A surface rich in methionine poses an awkward chemical problem: its side chains are greasy and flexible, offering plenty to bury but little fixed shape to recognize. The target, an SCP2 domain-containing protein from Actinomycetota, presented such a site, mostly helical and interspersed with polar residues. All structures and binding effects described here were predicted by computation, and none was measured in a laboratory.

The target sequence was: MAKFLTHDWLQALNDTVNEHEGFRKAIASTDLTLQFEVPDAPEGAENRYFLAIKGGALVAGAGDATEPDATITNDYETAMAISKGATNTQMAFMTGKMKVAGNMAKIMMNQAVFNSFADAASGVTVEY

The starting minibinder, 64 residues long, was: QYQPFVFELVLKKLKEGATEDDLVEFNREFLRANGYTDVPQEQLRKAARRYMEIAKEYFKMVNQ

Structure prediction before any mutation:
């Protein structure tokens, strides 16, 4: 069990999603690095983290990616809702709850990756 | 639960000559079908303009 948006949660993502066969297939040829910002993250949670997909694997890390393709900004409530499956990135974007800067087209054309990540990440037992 | 890839639908509509107003209406109906019935017109238009901007970036990418 890993508390949402903490270093332990990032480690659990690394361990879990890379073993998910459907996700590994979905990212086999994907080269995508996303910087995440959660400005109102509570004390003890990571307000900056990244997901880097390259070479058929994902790396989740605290802090800043070197050269992200895009930066995604969510408030904590929205980030939690996406993690719980109560909403998704497409709905968050259309309703103005998610802000994206950078290579928007690359993000939009990789929506299957986001869905597959959500499926794989659901294997992590998360404390909210 | 299942969400179609909205951007692919948007690209198709733009290739068929859709206007900003057409995309606003598309966004409204798509959101309504997914249970979002109270999204302000202002936000629907903002999203439509963002999709048009992203489509321009996409077309540049595929022409490289």
């Amino acid at each position: 069990m890993a508390k949402f948006l903490t270093h332990d949660w990032l480690q659990a993502l690394n361990d879990t999603v890379n073993e998910h066969e459907g996700f590994r297939k979905a990212i086999a040829s994907t080269d995508l690095t996303l910087q995440f910002e959660v400005p109102d993250a509570p004390e003890g949670a990571e307000n900056r983290y990244f997901l880097a997909i390259k070479g058929g694997a994902l790396v989740a890390g605290a802090g800043d990616a070197t050269e992200p393709d895009a930066t995604i900004t969510n408030d904590y409530e929205t980030a939690m809702a996406i993690s719980k499956g109560a909403t998704n990135t497409q709905m968050a974007f259309m309703t103005g709850k998610m802000k994206v800067a950078g290579n928007m087209a690359k993000i939009m054309m990789n929506q299957a990756v986001f869905n597959s990540f959500a499926d794989a990440a659901s294997g992590v037992t998360v404390e909210y | 639960q299942y969400q179609p890839f909205v951007f692919e639908l948007v690209l198709k509509k733009l290739k068929e000559g859709a206007t900003e107003d057409d995309l606003v209406e598309f966004n409204r109906e798509f959101l309504r079908a997914n249970g979002y019935t109270d999204v302000p017109q202002e936000q629907l238009r903002k999203a439509a303009r963002r999709y048009m901007e992203i489509a321009k970036e996409y077309f540049k990418m595929v022409n490289q």

In the starting model, the binder's V6, N27, F30, L31 and Y51 gathered around target M94, while its F30, N34 and Y36 covered target M91. Binder F7, I54 and Y58 lay along the target stretch from M104 to M109. Hydrogen bonds tied the backbone at binder P4 and V6 to target Q90, binder Y36 to target T87, and binder Q43 to the backbone of target M94. Each design was made from, and compared with, the best sequence up to that point, called the parent.

The first design combined Y36D with I54L and was predicted to be very harmful. In the parent, loop residue Y36 had bonded to target T87 and rested against M91 and T95, while binder I54, in helix 3, met target M104, A105 and M108. The variant could not be placed reliably on the target. Aspartate plausibly lacked the reach and nonpolar surface of tyrosine, but leucine's different branching could also have mattered.

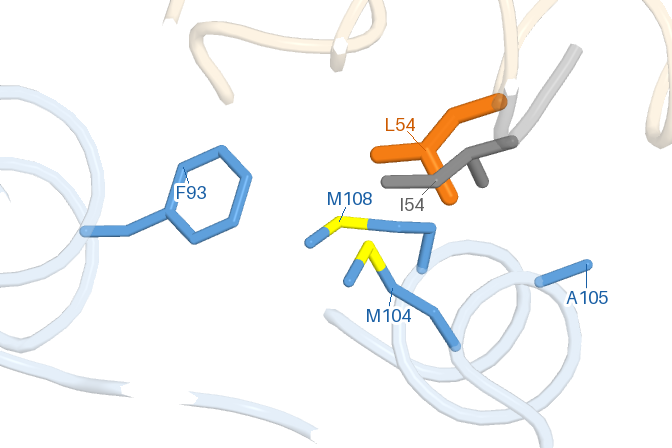
I54L beside target F93, M104, A105 and M108, with the old side chain in gray, the new one in orange and target residues in blue. Dashes in these pictures mark polar contacts in a single prediction; the description keeps to bonds found in a majority of the models.

Pairing L31Y with I54V was also predicted to be strongly harmful, and the parent stayed. Binder L31, in helix 2, had leaned on target M94, and no dependable binding arrangement emerged after the change. Tyrosine may have crowded that contact while the shorter valine left a gap near target M104 and M108, although this design could not separate the two effects.

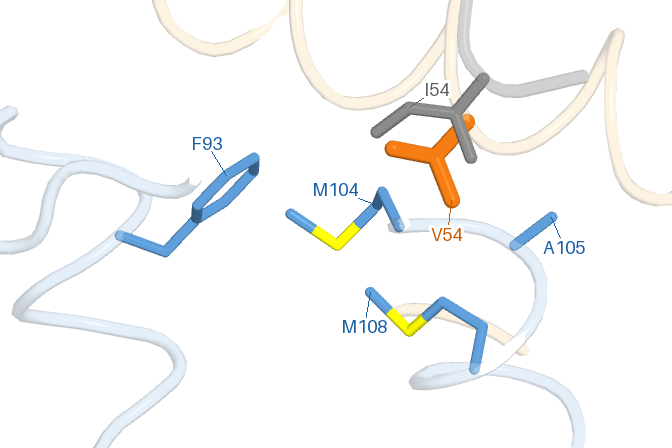
I54V with target F93, M104, A105 and M108.

P4Y, in the binder's N-terminal loop, was predicted to be harmless but brought no gain and was not kept. The backbone hydrogen bond to target Q90 gave way to a glancing contact, and binder F5 lost touch with target A112. Neither interaction appeared indispensable in this parent.

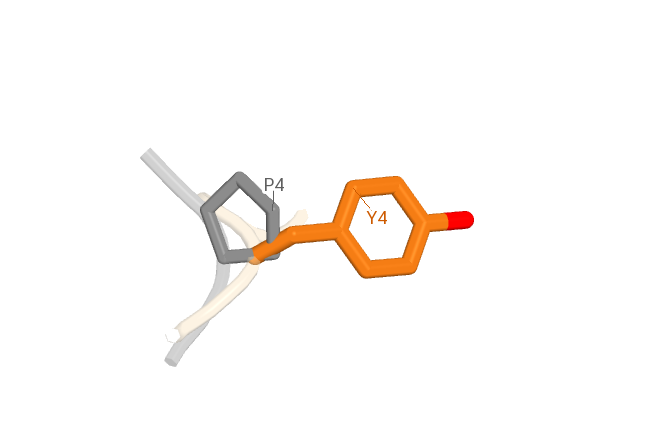
P4Y, with no target residue near enough to be drawn.

A design carrying N27W and Y36I was predicted to be severely harmful and was dropped. Binder N27 had sat against target M94, and binder Y36 against target T87, M91 and T95; where their replacements would lie was uncertain. Tryptophan added considerable bulk, and isoleucine had no hydroxyl to offer target T87. Either could have been responsible.

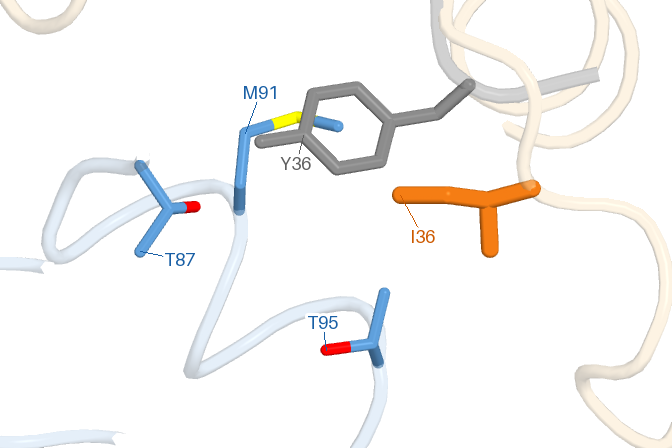
Y36I near target T87, M91 and T95.

On its own, L31Y was predicted to be very harmful, so it too was discarded. The parent's leucine had contacted target M94, whereas the tyrosine variant had no trustworthy placement. A large ring with a polar tip probably did not fit among the binder side chains around that methionine. This substitution was enough to account for the earlier result with I54V, leaving the effect of that valine unknown.

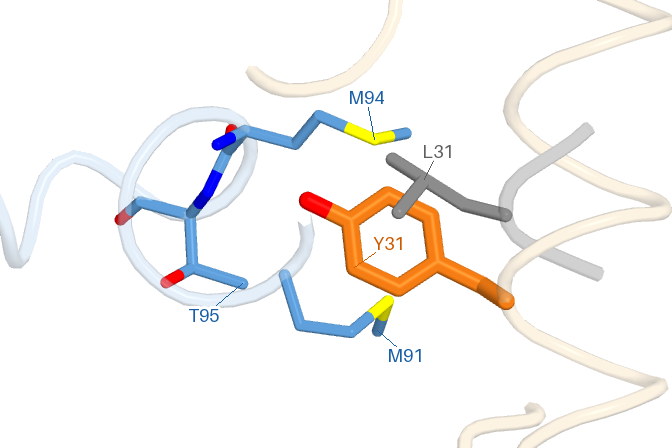
L31Y alongside target M91, M94 and T95.

F7V together with Q43L was predicted to be harmful, and the starting sequence remained the parent. Binder F7, in helix 1, had touched target M108, while binder Q43, in helix 3, had met target T95 and bonded to the M94 backbone. The new complex was too uncertain to read. Valine offered less surface and leucine could make no side-chain hydrogen bond, so both were plausible causes.

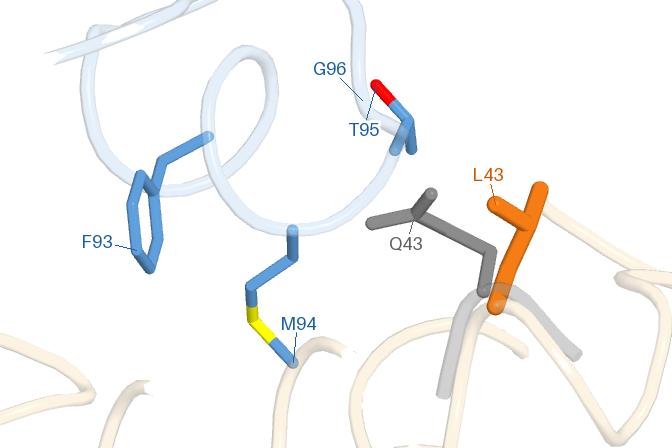
Q43L with target F93, M94, T95 and G96.

The substitution P4H was predicted to be harmless, leaving the parent in place. Histidine made no lasting contact with the target where proline had provided a backbone bond to Q90, and binder A47 came to rest against target M94. As with tyrosine, position 4 seemed able to give up its bond at little net cost.

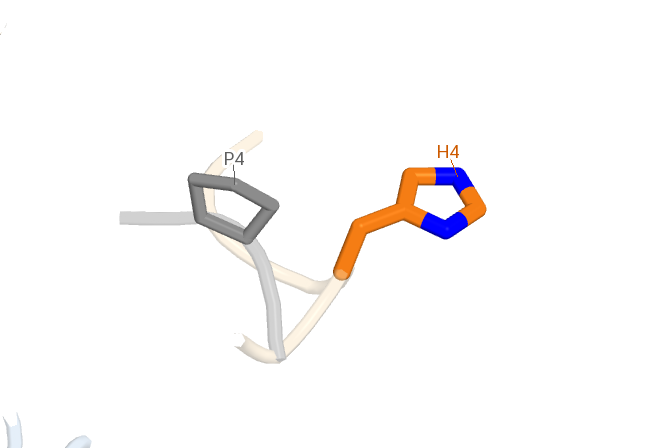
P4H, shown without target residues because none lay close enough.

A47T, in helix 3, was predicted to be very helpful, and this design became the parent. Alanine had only grazed target M94, but threonine both pressed against it and formed a hydrogen bond to its backbone. The likely advantage was threonine's dual character: a methyl group suited to methionine and a hydroxyl suited to the main chain, on a compact frame. Backbone atoms also offer a more fixed partner than a flexible side chain does.

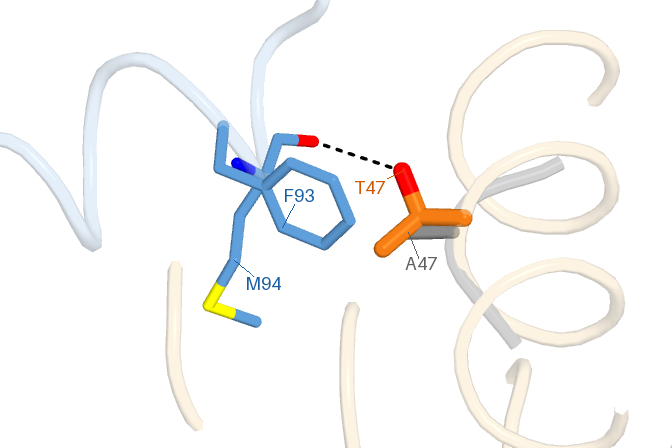
A47T next to target F93 and M94.

Adding V6L and L31F to the new parent was predicted to be highly harmful, and neither was retained. Binder V6 had contacted target Q90 and M94, with a backbone bond to Q90, and binder L31 had shared M94. No reliable complex was obtained. Both substitutions enlarged side chains around the same methionine, which suggested crowding and agreed with L31Y, without establishing the phenylalanine as the cause.

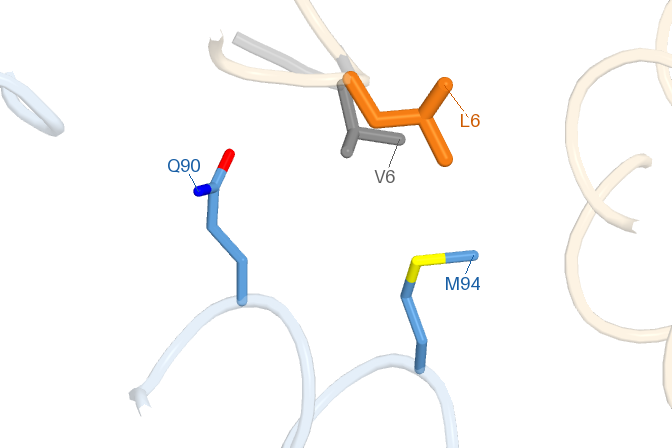
V6L beside target Q90 and M94.

V39S, in the loop between helices 2 and 3, was predicted to be harmful and was set aside. Valine had brushed target T95, and serine kept no consistent contact. So faint an interaction hardly explained the result; valine may also have helped to shape the loop carrying binder Y36.

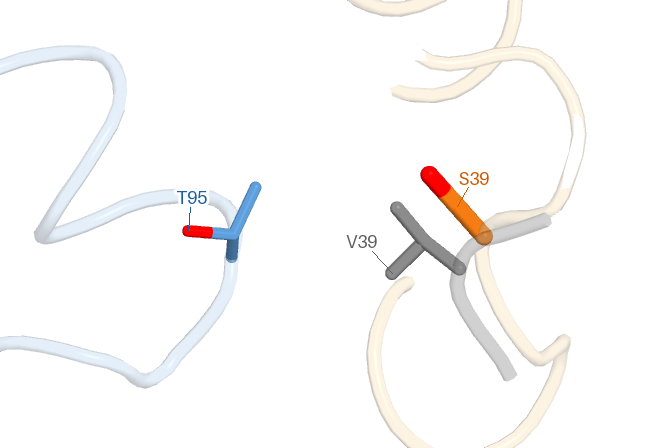
V39S and target T95.

The design with F5V and E8D was predicted to be helpful, and both substitutions joined A47T in the parent. Binder F5 had spread across target Q111, A112 and N115, whereas valine touched only Q111. Position 8, in helix 1, had no persistent target contact as either glutamate or aspartate. The contacts did not explain the gain, and neither substitution could be credited separately.

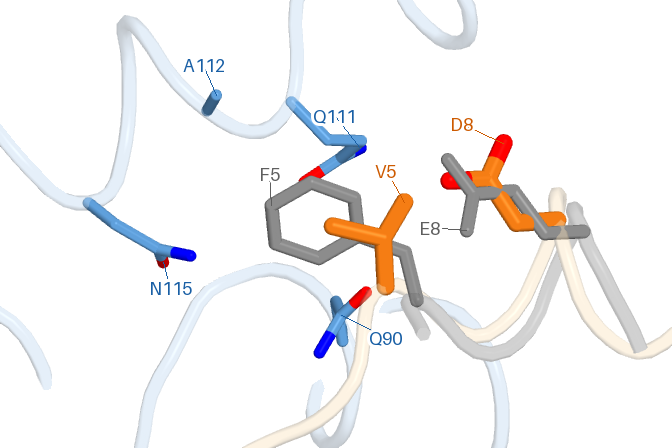
F5V and E8D with target Q90, Q111, A112 and N115.

V39L was predicted to be harmful, so valine stayed. Leucine settled against target T95, where valine had only skimmed M94 and T95, but binder Q43 lost its contact with target G96. Since a smaller polar residue and a larger nonpolar one had both fared worse, valine's particular size and branching probably suited this loop, and closer contact alone was no guide.

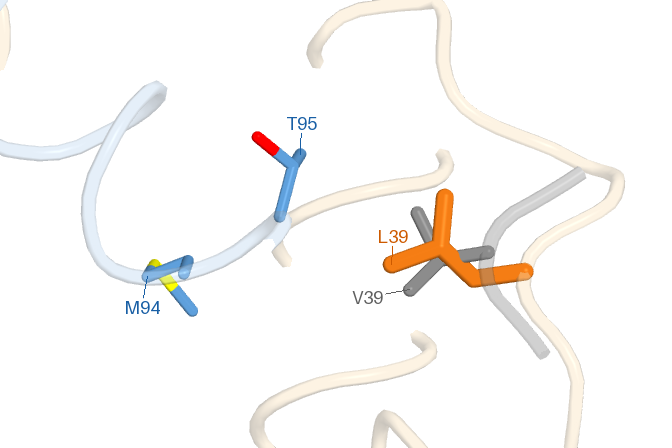
V39L near target M94 and T95.

Combining V5S with Q43R was predicted to be very harmful, and the parent was unchanged. Serine still met target Q111, and arginine met target T95 and G96 as glutamine had in this parent. The backbone bond from binder P4 to target Q90 disappeared, but earlier designs had tolerated that loss, so the contacts left the size of the penalty unexplained. A looser N-terminal loop or a poorly accommodated positive charge might have contributed.

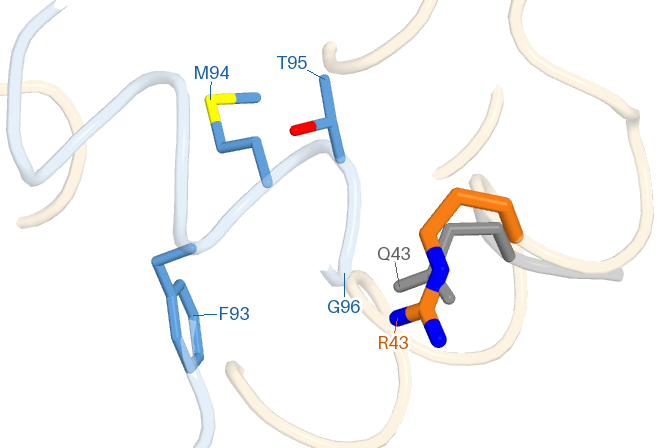
Q43R among target F93, M94, T95 and G96.

Near the end of helix 3, M61V was predicted to be harmless, though it was not adopted. Methionine had lain against target M109, which the shorter valine scarcely reached. Binder Q43 also parted from target G96, and binder I54 from target A105. These contacts apparently contributed little overall.

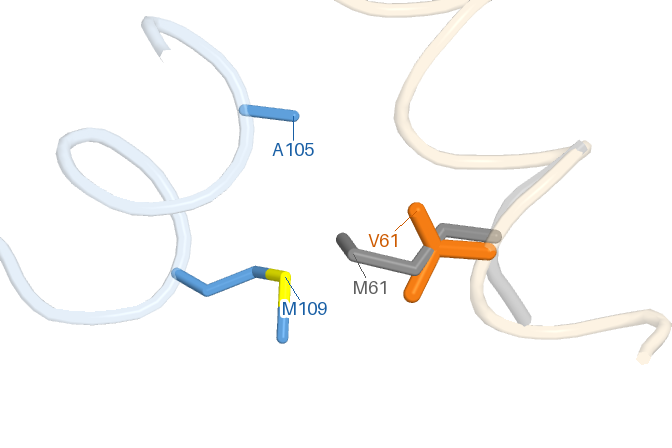
M61V beside target A105 and M109.

The prediction for R50M, also in helix 3, was that it was harmless, and arginine was left in place. Light contacts with target F93, V100 and M104 were exchanged for firmer contact with F93 alone. Methionine is a natural partner for an aromatic ring, but the long hydrocarbon stem of arginine may already have served about as well.

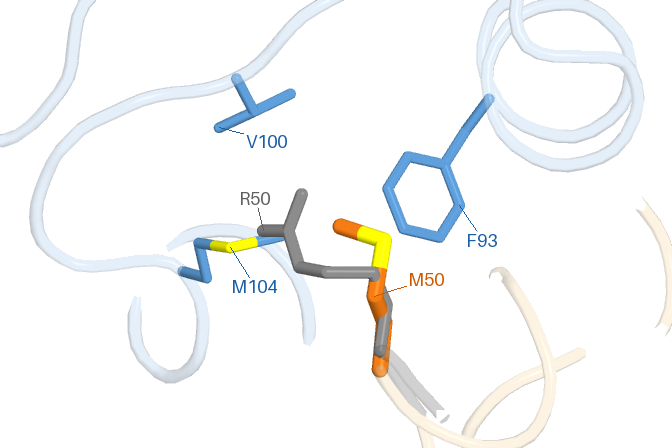
R50M with target F93, V100 and M104.

Y2H, in the N-terminal loop, was predicted to be helpful and was carried into the parent. Tyrosine had made no stable contact, whereas histidine formed a hydrogen bond to target D119. Neighboring binder Q3 also gained a bond to target Q90 and a contact with M91. Histidine's ring can donate a hydrogen bond to a carboxylate, and that link may have steadied the whole loop against the target.

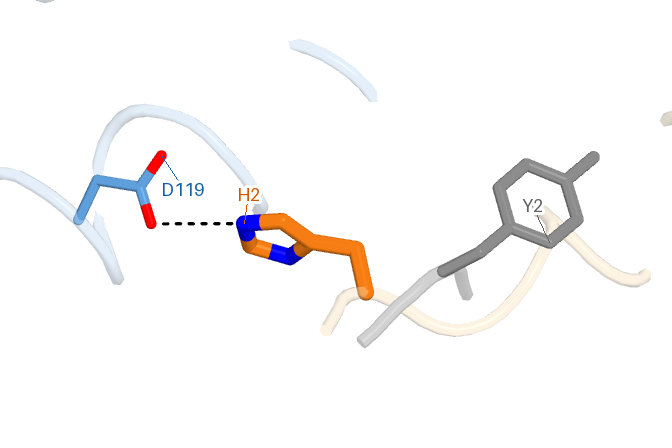
Y2H and target D119.

Together, N34V and Q43F were predicted to be severely harmful and were not taken forward. Binder N34 had touched target M91 and binder Q43 target T95, but the variant could not be positioned with confidence. A branched valine may have disturbed helix 2, or a rigid phenyl ring may have fitted poorly beside target T95. The pairing left the cause open.

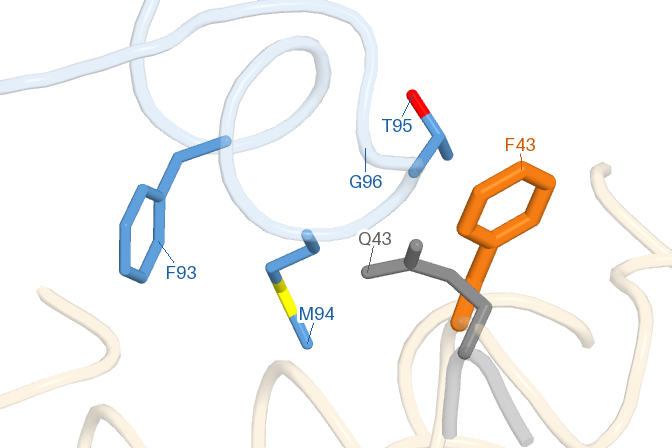
Q43F near target F93, M94, T95 and G96.

The single substitution F7S was predicted to be very harmful, and phenylalanine was kept. Serine still reached target M108, and binder Q43 regained target G96. However, binder Q3 lost its interactions with target Q90 and M91, and binder P4 lost its backbone bond to target Q90. The ring probably both covered the methionine and supported the preceding loop, jobs that a small polar side chain could not do merely by staying in contact.

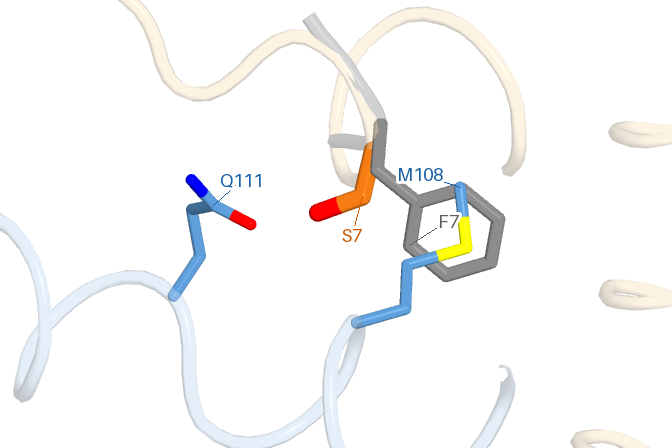
F7S beside target M108 and Q111.

The best design overall carried Y2H, F5V, E8D and A47T. Together they were predicted to be very helpful relative to the start, and the interface was modelled with confidence.

Its sequence was: QHQPVVFDLVLKKLKEGATEDDLVEFNREFLRANGYTDVPQEQLRKTARRYMEIAKEYFKMVNQ

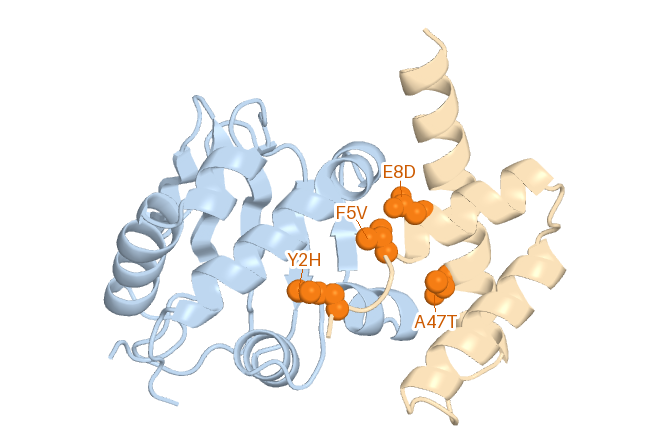
The whole final complex, with the target in pale blue, the binder in pale orange and the side chains changed by Y2H, F5V, E8D and A47T as orange spheres.

The predictions favored a binder that enclosed the target's methionines without crowding them and added hydrogen bonds nearby. Binder V6, N27, F30, L31 and Y51 surrounded target M94, and the clearest gain came from a compact threonine at position 47 that also bonded to that residue's backbone. Single substitutions further supported histidine at binder position 2 facing target D119, a large nonpolar ring at 7 against target M108, leucine at 31 and valine at 39. Binder N34, Y36, Q43 and I54 appeared worth preserving, though they were changed only in pairs, and F30, Y51 and Y58 were never varied. Positions 4, 50 and 61 tolerated the replacements tried, while V5 and D8 were supported only as a pair. The predictions argued against extra bulk at binder positions 6, 27 and 31, most clearly tyrosine at 31, against a small polar residue at 7, and against either shrinking or enlarging the valine at 39.